Swapping side chains on a minibinder for RNA-binding protein S4

The target is RNA-binding protein S4 from Dietzia, or possibly one domain of it. Its site combines a stretch of helix with nearby strands and loops, and is rich in alanine and glycine, with a few acidic side chains.

Target sequence: MDDVECDLSSKLTLGQFLKLASLLDSGAEAKDAVASGAVTVNGDVNERRGRGLVDGDVVAYGARAARVVARDGQGRDQ

Starting binder, 86 residues: SESRAIREVAREFRRLFRADKVRDGESILRHLVKKAREAVRLQRAGRSIDRVERRKVKGIMLPLGVSEAEARRLFRELVEAARESQ

The predicted pose of the binder on its target:
């Protein structure tokens, strides 16, 4: 599972994240996959592309998954 | 009997939704059972289930490499199992 660093200063939607995390090959595929129930958020099917995501959310499609990681408040470098 | 009918169809879906191909296969299966129950309600109201069936076939099963005919058969079996579990 990949951690994907995101700018959460504004709303991040499921549709945006699917593209950002490269879980899908195209935006058209993202629209169809989400509307059809093929995408999960935190292990539950989600059918709305406009769902807002927060730090720690895990999005999965098929065998792949990615976690939302807030750019702000990143872990220490040490 | 009720759990047996769903369990038998669920076994076929779990073969398709193996963890190396579908991370959250159990959640997707649970979603499909929910939609099958919705389809039963539509049938009892004299309404078509074509839209629900087409959406699940095209959006969930075809991308996994399941043929359209097999996907439609599996969804219809799940609808029947849900009907019997009522």
């Amino acid at each position: 599972m990949d951690d994907v660093e995101c700018d959460l200063s504004s709303k991040l939607t499921l549709g945006q994240f699917l593209k950002l995390a490269s879980l899908l090959d195209s935006g058209a595929e993202a629209k169809d996959a989400v509307a059809s129930g093929a995408v999960t958020v935190n292990g539950d099917v989600n059918e709305r592309r406009g769902r807002g995501l927060v730090d720690g959310d895990v999005v999965a499609y098929g065998a792949r998954a990615a976690r939302v990681v807030a750019r702000d408040g990143q872990g220490r470098d040490q | 009997s009720e759990s047996r009918a769903i369990r038998e169809v669920a076994r076929e879906f779990r073969r398709l939704f193996r963890a190396d191909k579908v991370r959250d296969g159990e959640s997707i299966l649970r979603h499909l059972v929910k939609k099958a129950r919705e389809a039963v309600r539509l049938q009892r109201a004299g309404r078509s289930i074509d839209r629900v069936e087409r959406r699940k076939v095209k959006g969930i099963m075809l991308p996994l490499g399941v043929s359209e005919a097999e996907a439609r058969r599996l969804f219809r079996e799940l609808v029947e199992a849900a009907r019997e579990s009522q």

Every structure and every effect on binding here is a computed estimate, plausible perhaps, but never measured. Each mutant is made from and compared with the template, meaning the best design so far, and the swaps are always in the binder.

1. Asp24, in a binder loop, rests against the target's Thr40 and hydrogen-bonds to it. In what direction, if any, would asparagine in place of Asp24 move binding? Prediction: No direction; it stays about level, and the template is kept. Asn24 preserves the bond and also touches target Gly43, while binder Ser27 gains a hydrogen bond to the backbone of target Val45. The negative charge seems dispensable.

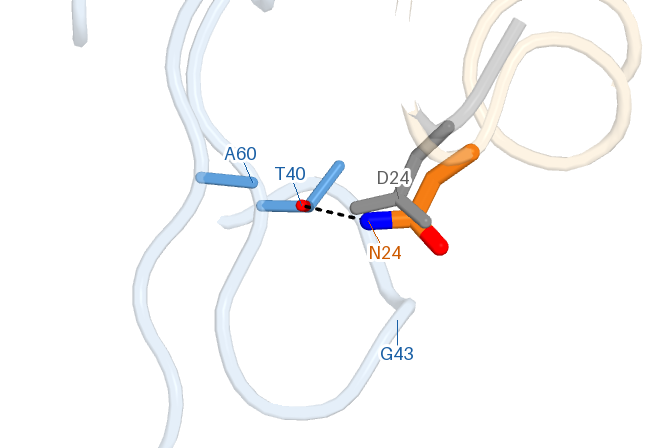
Asparagine (orange) in place of Asp24 (gray), with target Thr40, Gly43 and Ala60 in blue. The close-ups each come from a single predicted structure, whose polar contacts are dashed; the text counts only contacts that most of the models share.

2. In the same loop, Val22 grazes target Gly62 and Ala63, while Asp24 bonds to Thr40. With serine in place of both Val22 and Asp24, is the mutant a tighter or a looser binder than the template? Prediction: Looser. The serines keep the old contacts, and binder Lys58 even gains a salt bridge to target Asp32, although binder Ile60 leaves target Gly37. These contacts do not readily explain the decline.

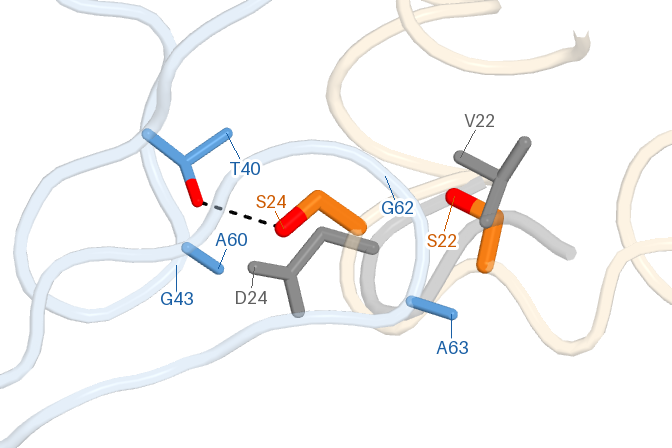
Serines in place of Val22 and Asp24, with target Thr40, Gly43, Gly62 and Ala63.

3. Asp20, in the first helix, only brushes target Ala63, and Val22 is just as lightly engaged with Gly62 and Ala63. Would the binder do better or worse with glutamine in place of Asp20 and asparagine in place of Val22? Prediction: Better, and this mutant becomes the template. Gln20 remains peripheral, while Asn22 settles against target Gly62. That closer fit may help, but neither swap can be credited separately.

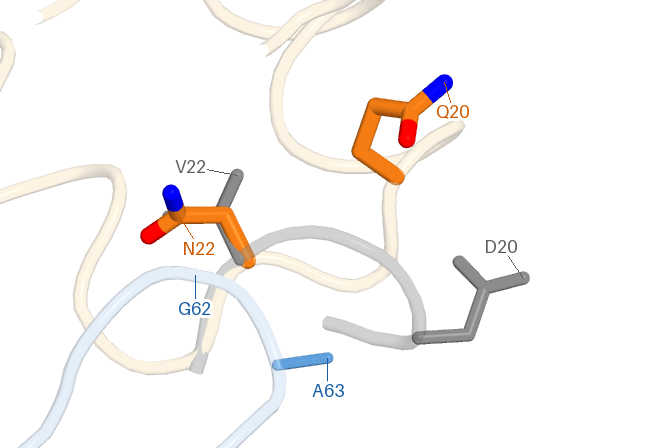
Glutamine in place of Asp20 and asparagine in place of Val22, with target Gly62 and Ala63.

4. The loop's Arg23 lies across target Ala60 and Ala65 and shares a backbone hydrogen bond with Gly62. Lys58, in the binder's third helix, leans on target Asp32. True or false: valine in place of Arg23, with arginine in place of Lys58, changes binding very little? Prediction: False; binding deteriorates sharply. No reliable bound arrangement emerges, so there are no new contacts to read, and either swap could be responsible.

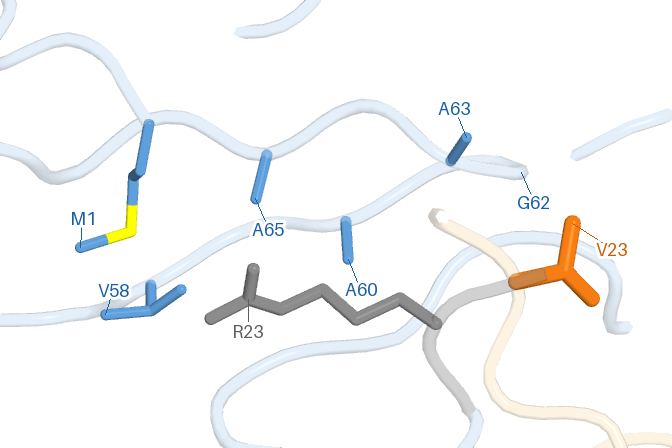
Valine in place of Arg23, overlaid on the earlier design's pose, with target Ala60, Gly62 and Ala65.

5. Arg23 still spans target Ala60 and Ala65, its backbone bonded to Gly62. Can you tell whether isoleucine in place of Arg23, on its own, affects binding? Prediction: It seems to; binding weakens greatly. The mutant cannot be placed on the target with any certainty. In this template, the arginine apparently supplies support that the shorter, branched side chain does not replace.

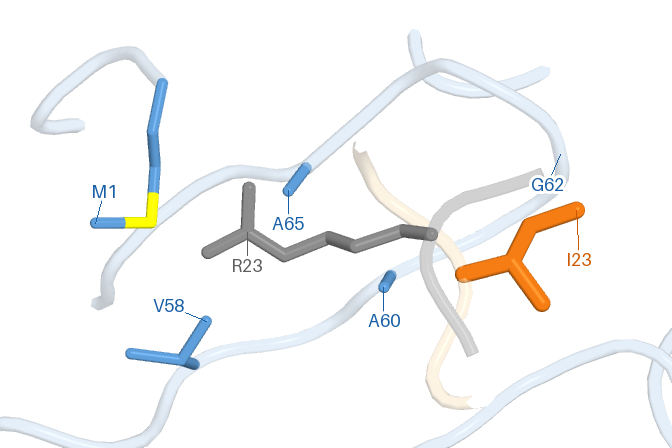
Isoleucine in place of Arg23, with target Ala60, Gly62 and Ala65.

6. Lys58 lies against the target's Asp32. Which way, if any, would asparagine in place of Lys58 move binding? Prediction: Downward. Asn58 finds no lasting partner, binder Ile28 leaves target Ala38, and binder Lys56 loses its salt bridge to target Glu47. A long, positive side chain probably suits the acidic Asp32 better than a short, neutral one.

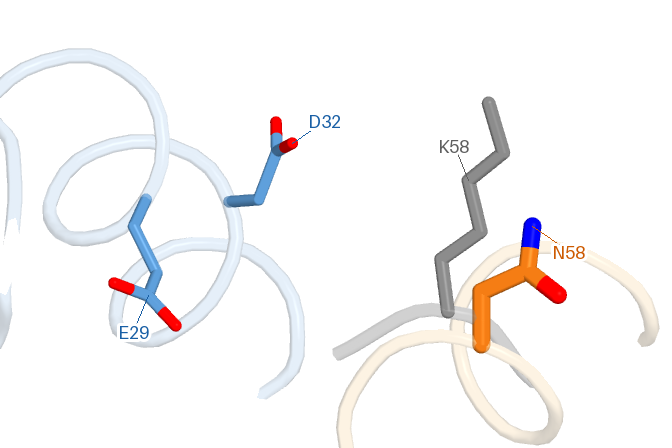
Asparagine in place of Lys58, with target Glu29 and Asp32.

7. Gly59, in the third helix, sits just within reach of target Asp32, Ala33, Ser36 and Ala38. Does leucine in place of Gly59 make a tighter or a looser binder? Prediction: Much looser. The model offers no dependable complex. Glycine has no side chain to accommodate, so it likely permits a close approach that leucine obstructs.

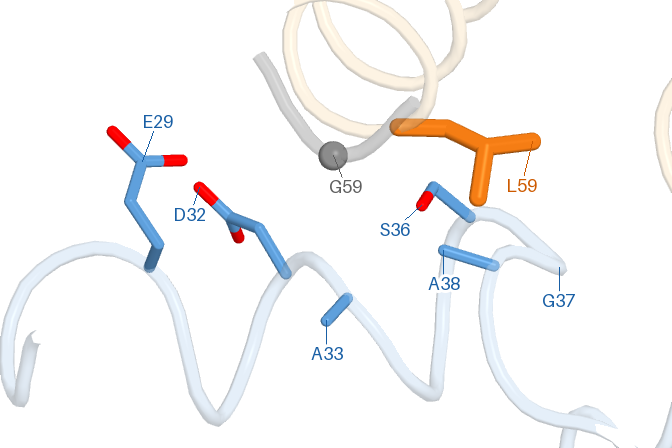
Leucine in place of Gly59, overlaid on the earlier design's pose, with target Asp32, Ala33, Ser36 and Ala38.

8. Asp24 bonds to target Thr40 and touches Gly43, while Ile60, in the binder's third helix, covers target Ser36, Gly37 and Ala38. Would binding be better or worse with histidine in place of Asp24 and methionine in place of Ile60? Prediction: Far worse, apparently. The binder's position becomes uncertain. A bulkier ring or a longer chain might fit poorly against these small residues, but the effects cannot be separated.

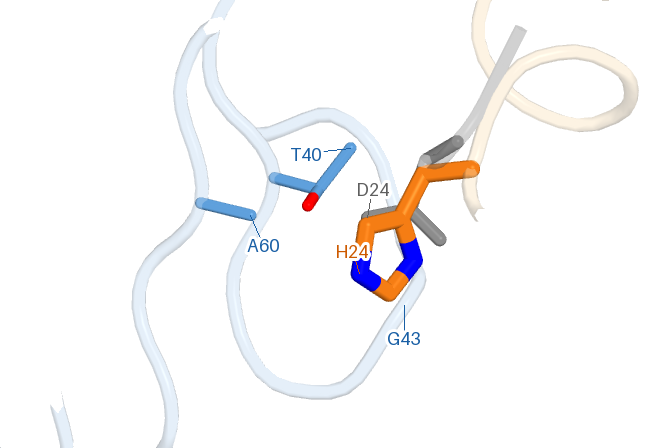
Histidine in place of Asp24, with target Thr40, Gly43 and Ala60.

9. His31, in the second helix, hydrogen-bonds to the backbone of target Ser36 and meets Gly37, Val45 and Glu47. True or false: serine in place of His31 changes binding very little? Prediction: True, and the template stands. Ser31 touches only Val45. Binder Ile28 and Ile60 lose contacts, while binder Pro63 reaches target Ala38. Though well connected, the histidine appears not to be essential.

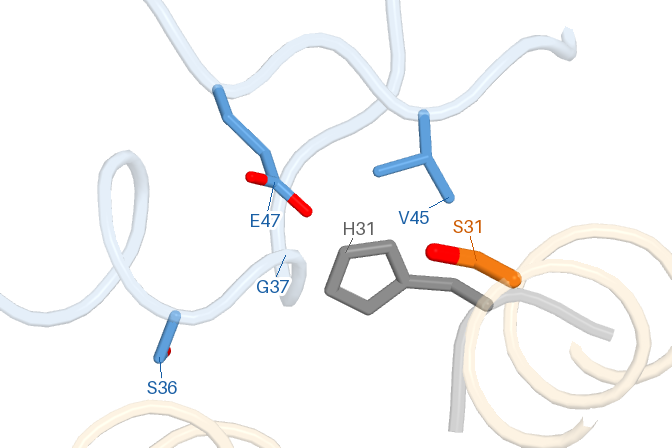
Serine in place of His31, with target Ser36, Gly37, Val45 and Glu47.

10. Return to Arg23, stretched over target Ala60 and Ala65 and paired with the Gly62 backbone. Does lysine in place of Arg23 affect binding? Prediction: It seems to; binding falls steeply. Lys23 holds no consistent contact and binder Ile28 slips off target Ala38, although binder Ser27 gains a bond to the backbone of target Val45. Positive charge is evidently insufficient, so arginine's shape may be what counts.

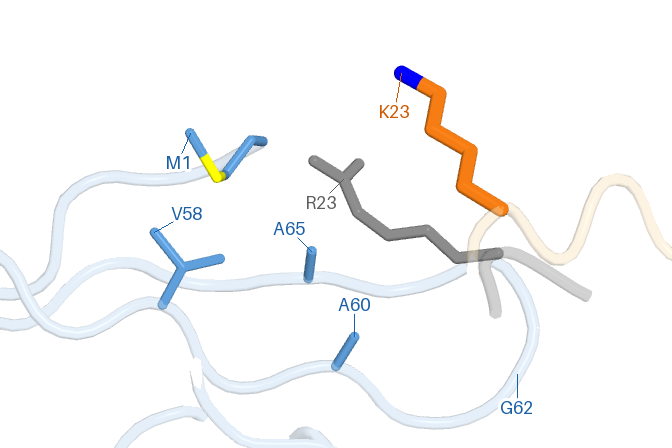
Lysine in place of Arg23, with target Ala60, Gly62 and Ala65.

11. Lys56, in the third helix, bonds to the backbone of target Ser36 and forms a salt bridge with Glu47, while binder Arg23 holds target Ala60, Gly62 and Ala65. In what direction, if any, would isoleucine in place of Arg23 and alanine in place of Lys56 move binding? Prediction: Far downward. No trustworthy placement results. Alanine cannot make lysine's polar links, but Ile23 alone already does badly, leaving the cost of Ala56 unknown.

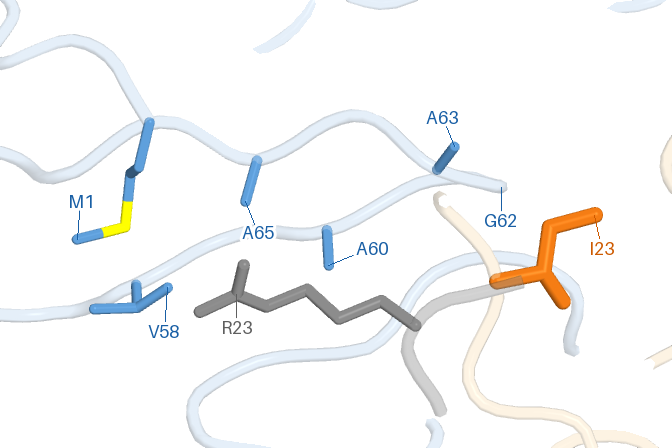
Isoleucine in place of Arg23, overlaid on the earlier design's pose, with target Ala60, Gly62, Ala63 and Ala65.

12. Asp24 engages target Thr40 and Gly43, and Lys56 engages target Ser36 and Glu47. With asparagine in place of Asp24 and glutamate in place of Lys56, is binding tighter or looser? Prediction: Much looser. The modelled complex is too uncertain to interpret. Since Asn24 is tolerated in the starting design, suspicion falls on Glu56, which would set a negative charge opposite the target's Glu47.

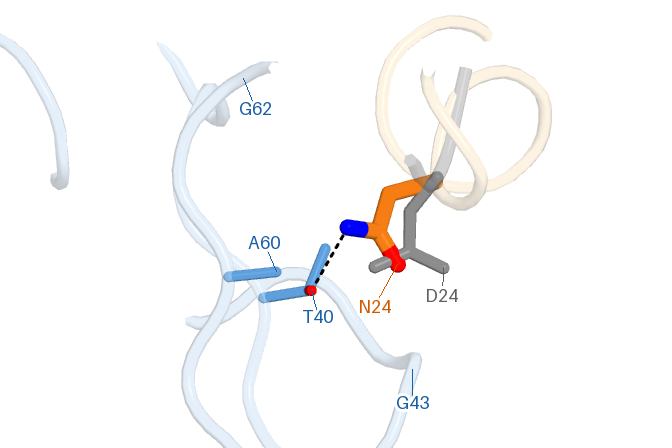
Asparagine in place of Asp24, with target Thr40, Gly43, Ala60 and Gly62.

13. Gln20 skims target Ala63, and Arg55, in the binder's third helix, rests on target Ser36. Would the binder do better or worse with leucine in place of Gln20 and histidine in place of Arg55? Prediction: Far worse. Leu20 still skims Ala63, but His55 scarcely reaches Ser36. Binder His31 and Ile60 also lose hold of that serine, and Ile28 leaves target Ala38. Loosening around Ser36 may explain the drop, whichever swap causes it.

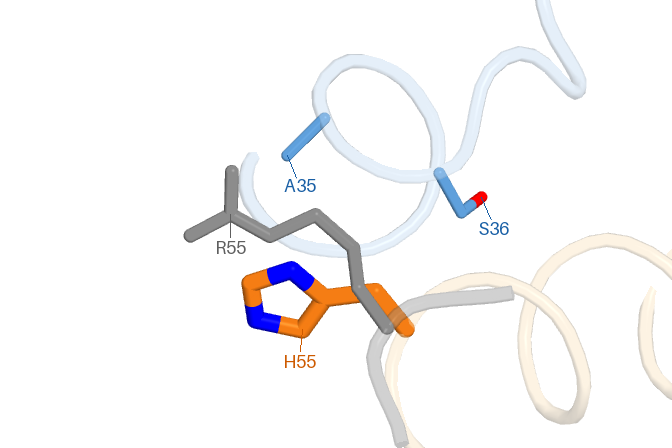
Histidine in place of Arg55, with target Ala35 and Ser36.

14. Arg23 meets target Ala60, Gly62 and Ala65, and Arg55 meets target Ser36. True or false: isoleucine in place of Arg23, with tryptophan in place of Arg55, changes binding very little? Prediction: False; binding improves, and both swaps enter the template. Ile23 keeps the backbone bond to target Gly62 and nestles among Ala60, Ala63, Arg64 and Ala65. Trp55 covers target Ala35 and Ser36, binder Leu62 reaches target Asp32 and Ala33, and binder His31 moves its hydrogen bond from target Ser36 to Glu47. Only Trp55 distinguishes this mutant from the fifth, so its broad ring perhaps steadies an arrangement in which isoleucine fits. Its effect without Ile23 is untested.

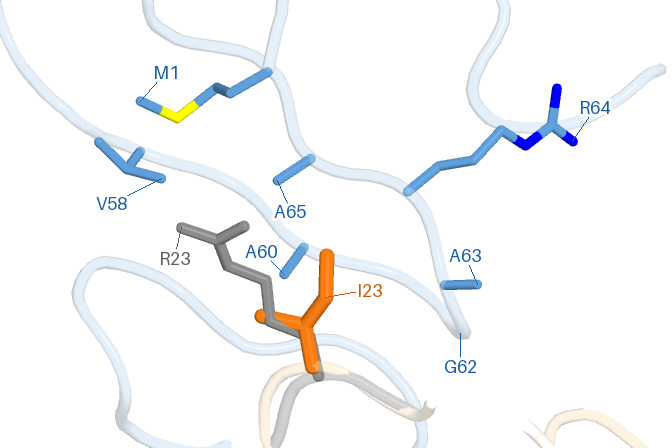
Isoleucine in place of Arg23, with target Ala60, Gly62, Ala63, Arg64 and Ala65.

15. Ile28, in the second helix, presses on target Ala38, and Gly59 lightly meets target Ser36 and Ala38. Can you tell whether asparagine in place of Ile28 and leucine in place of Gly59 affect binding? Prediction: They seem to; it weakens severely. Neither new residue stays in touch with the target, and binder Ile23 loses target Ala60. Crowding by Leu59 would fit the seventh mutant too, though losing the nonpolar Ile28 may contribute.

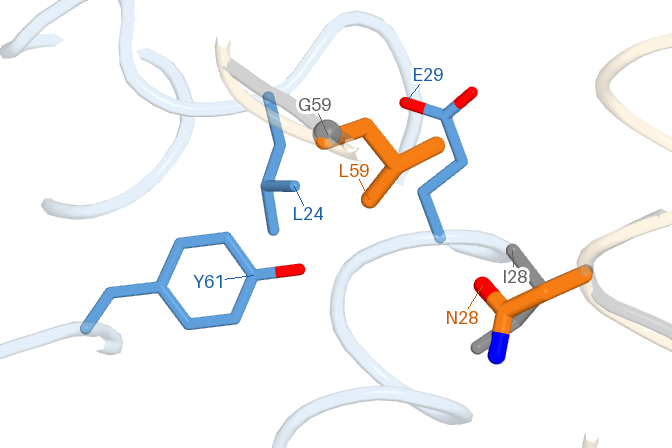
Asparagine in place of Ile28 and leucine in place of Gly59, with the old binder overlaid on the new pose beside target Leu24, Glu29 and Tyr61.

16. The binder's Leu62, in the third helix, sits against target Asp32 and Ala33. Which way, if any, would phenylalanine in place of Leu62 move binding? Prediction: Neither way to speak of, so leucine stays. The ring additionally reaches target Ser36, Ala38 and Tyr61, and binder Trp55 picks up target Asp32. There seems to be room for a larger group, but wider contact brings no evident benefit.

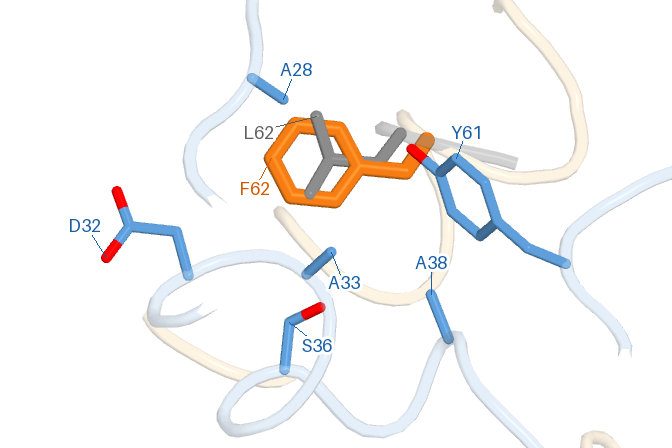
Phenylalanine in place of Leu62, with target Asp32, Ala33, Ser36, Ala38 and Tyr61.

17. Asn22 lies against the target's Gly62. Relative to the template, does valine in place of Asn22 give a tighter or a looser binder? Prediction: Tighter, and the swap is carried forward. Val22, the starting residue, only grazes target Gly62 and Ala63, while binder Asp24 regains target Gly43. The contacts explain little; valine may favor a loop shape that suits the neighboring Ile23.

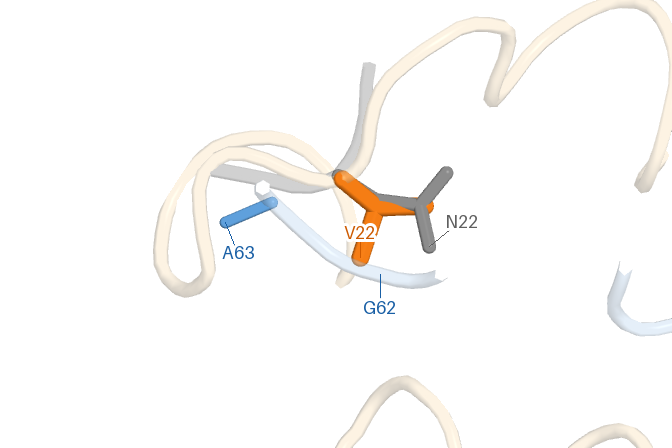
Valine in place of Asn22, with target Gly62 and Ala63.

18. Ile23 bonds to the backbone of target Gly62 amid Ala60, Ala63, Arg64 and Ala65, and binder Lys58 now forms a salt bridge with target Asp32. Would binding be better or worse with proline in place of Ile23 and phenylalanine in place of Lys58? Prediction: Much worse. Pro23 retains only Ala60 and Ala63, and Phe58 has no stable partner. Binder Trp55 and Lys56 also lose links to target Ser36. Proline lacks a backbone amide hydrogen and phenylalanine lacks a charge, so either could do the damage.

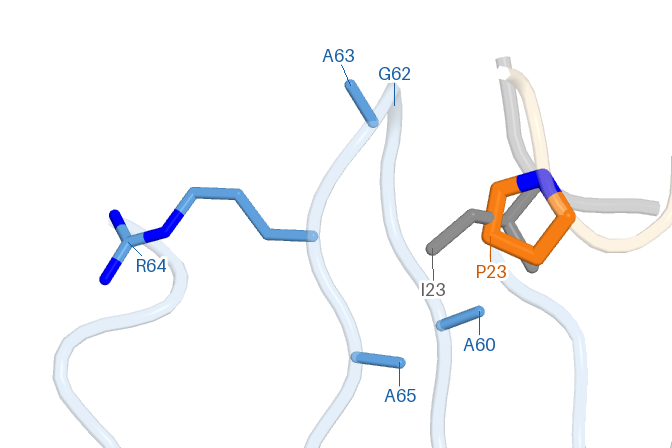
Proline in place of Ile23, with target Ala60, Gly62, Ala63, Arg64 and Ala65.

The best design overall is the seventeenth mutant, which differs from the start by Gln20, Ile23 and Trp55. It is predicted to bind far better than the starting binder, and its interface is modelled with confidence.

Final sequence: SESRAIREVAREFRRLFRAQKVIDGESILRHLVKKAREAVRLQRAGRSIDRVERWKVKGIMLPLGVSEAEARRLFRELVEAARESQ

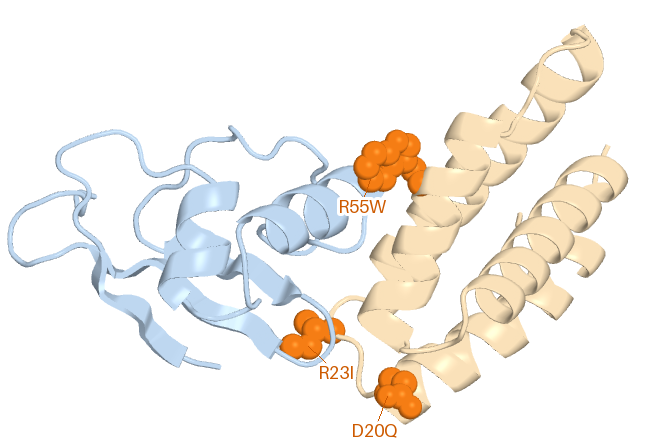
The final complex, with the target pale blue, the binder pale orange and the side chains that differ from the start as orange spheres.

What, then, does this target want? The predictions favor nonpolar surfaces laid over its small residues: the binder's Ile23 on target Ala60 and Ala65, together with the binder's Trp55 on target Ala35 and Ser36. Treat these as a pair, because with Arg55 present, arginine is the best residue tried at position 23. They also favor lysines at binder positions 56 and 58, facing target Glu47 and Asp32, and hydrogen bonds from the backbone of binder residue 23 to target Gly62 and from aspartate or asparagine at binder position 24 to target Thr40.

Elsewhere in the binder, valine is preferred to asparagine at 22 in the final setting, position 31 accepts histidine or serine, and position 62 accepts leucine or phenylalanine. The predictions argue against bulk at Gly59, lysine at 23 and a short, neutral residue at 58. Less certainly, since these come paired with other swaps, they also discourage proline at 23 and a negative charge at 56.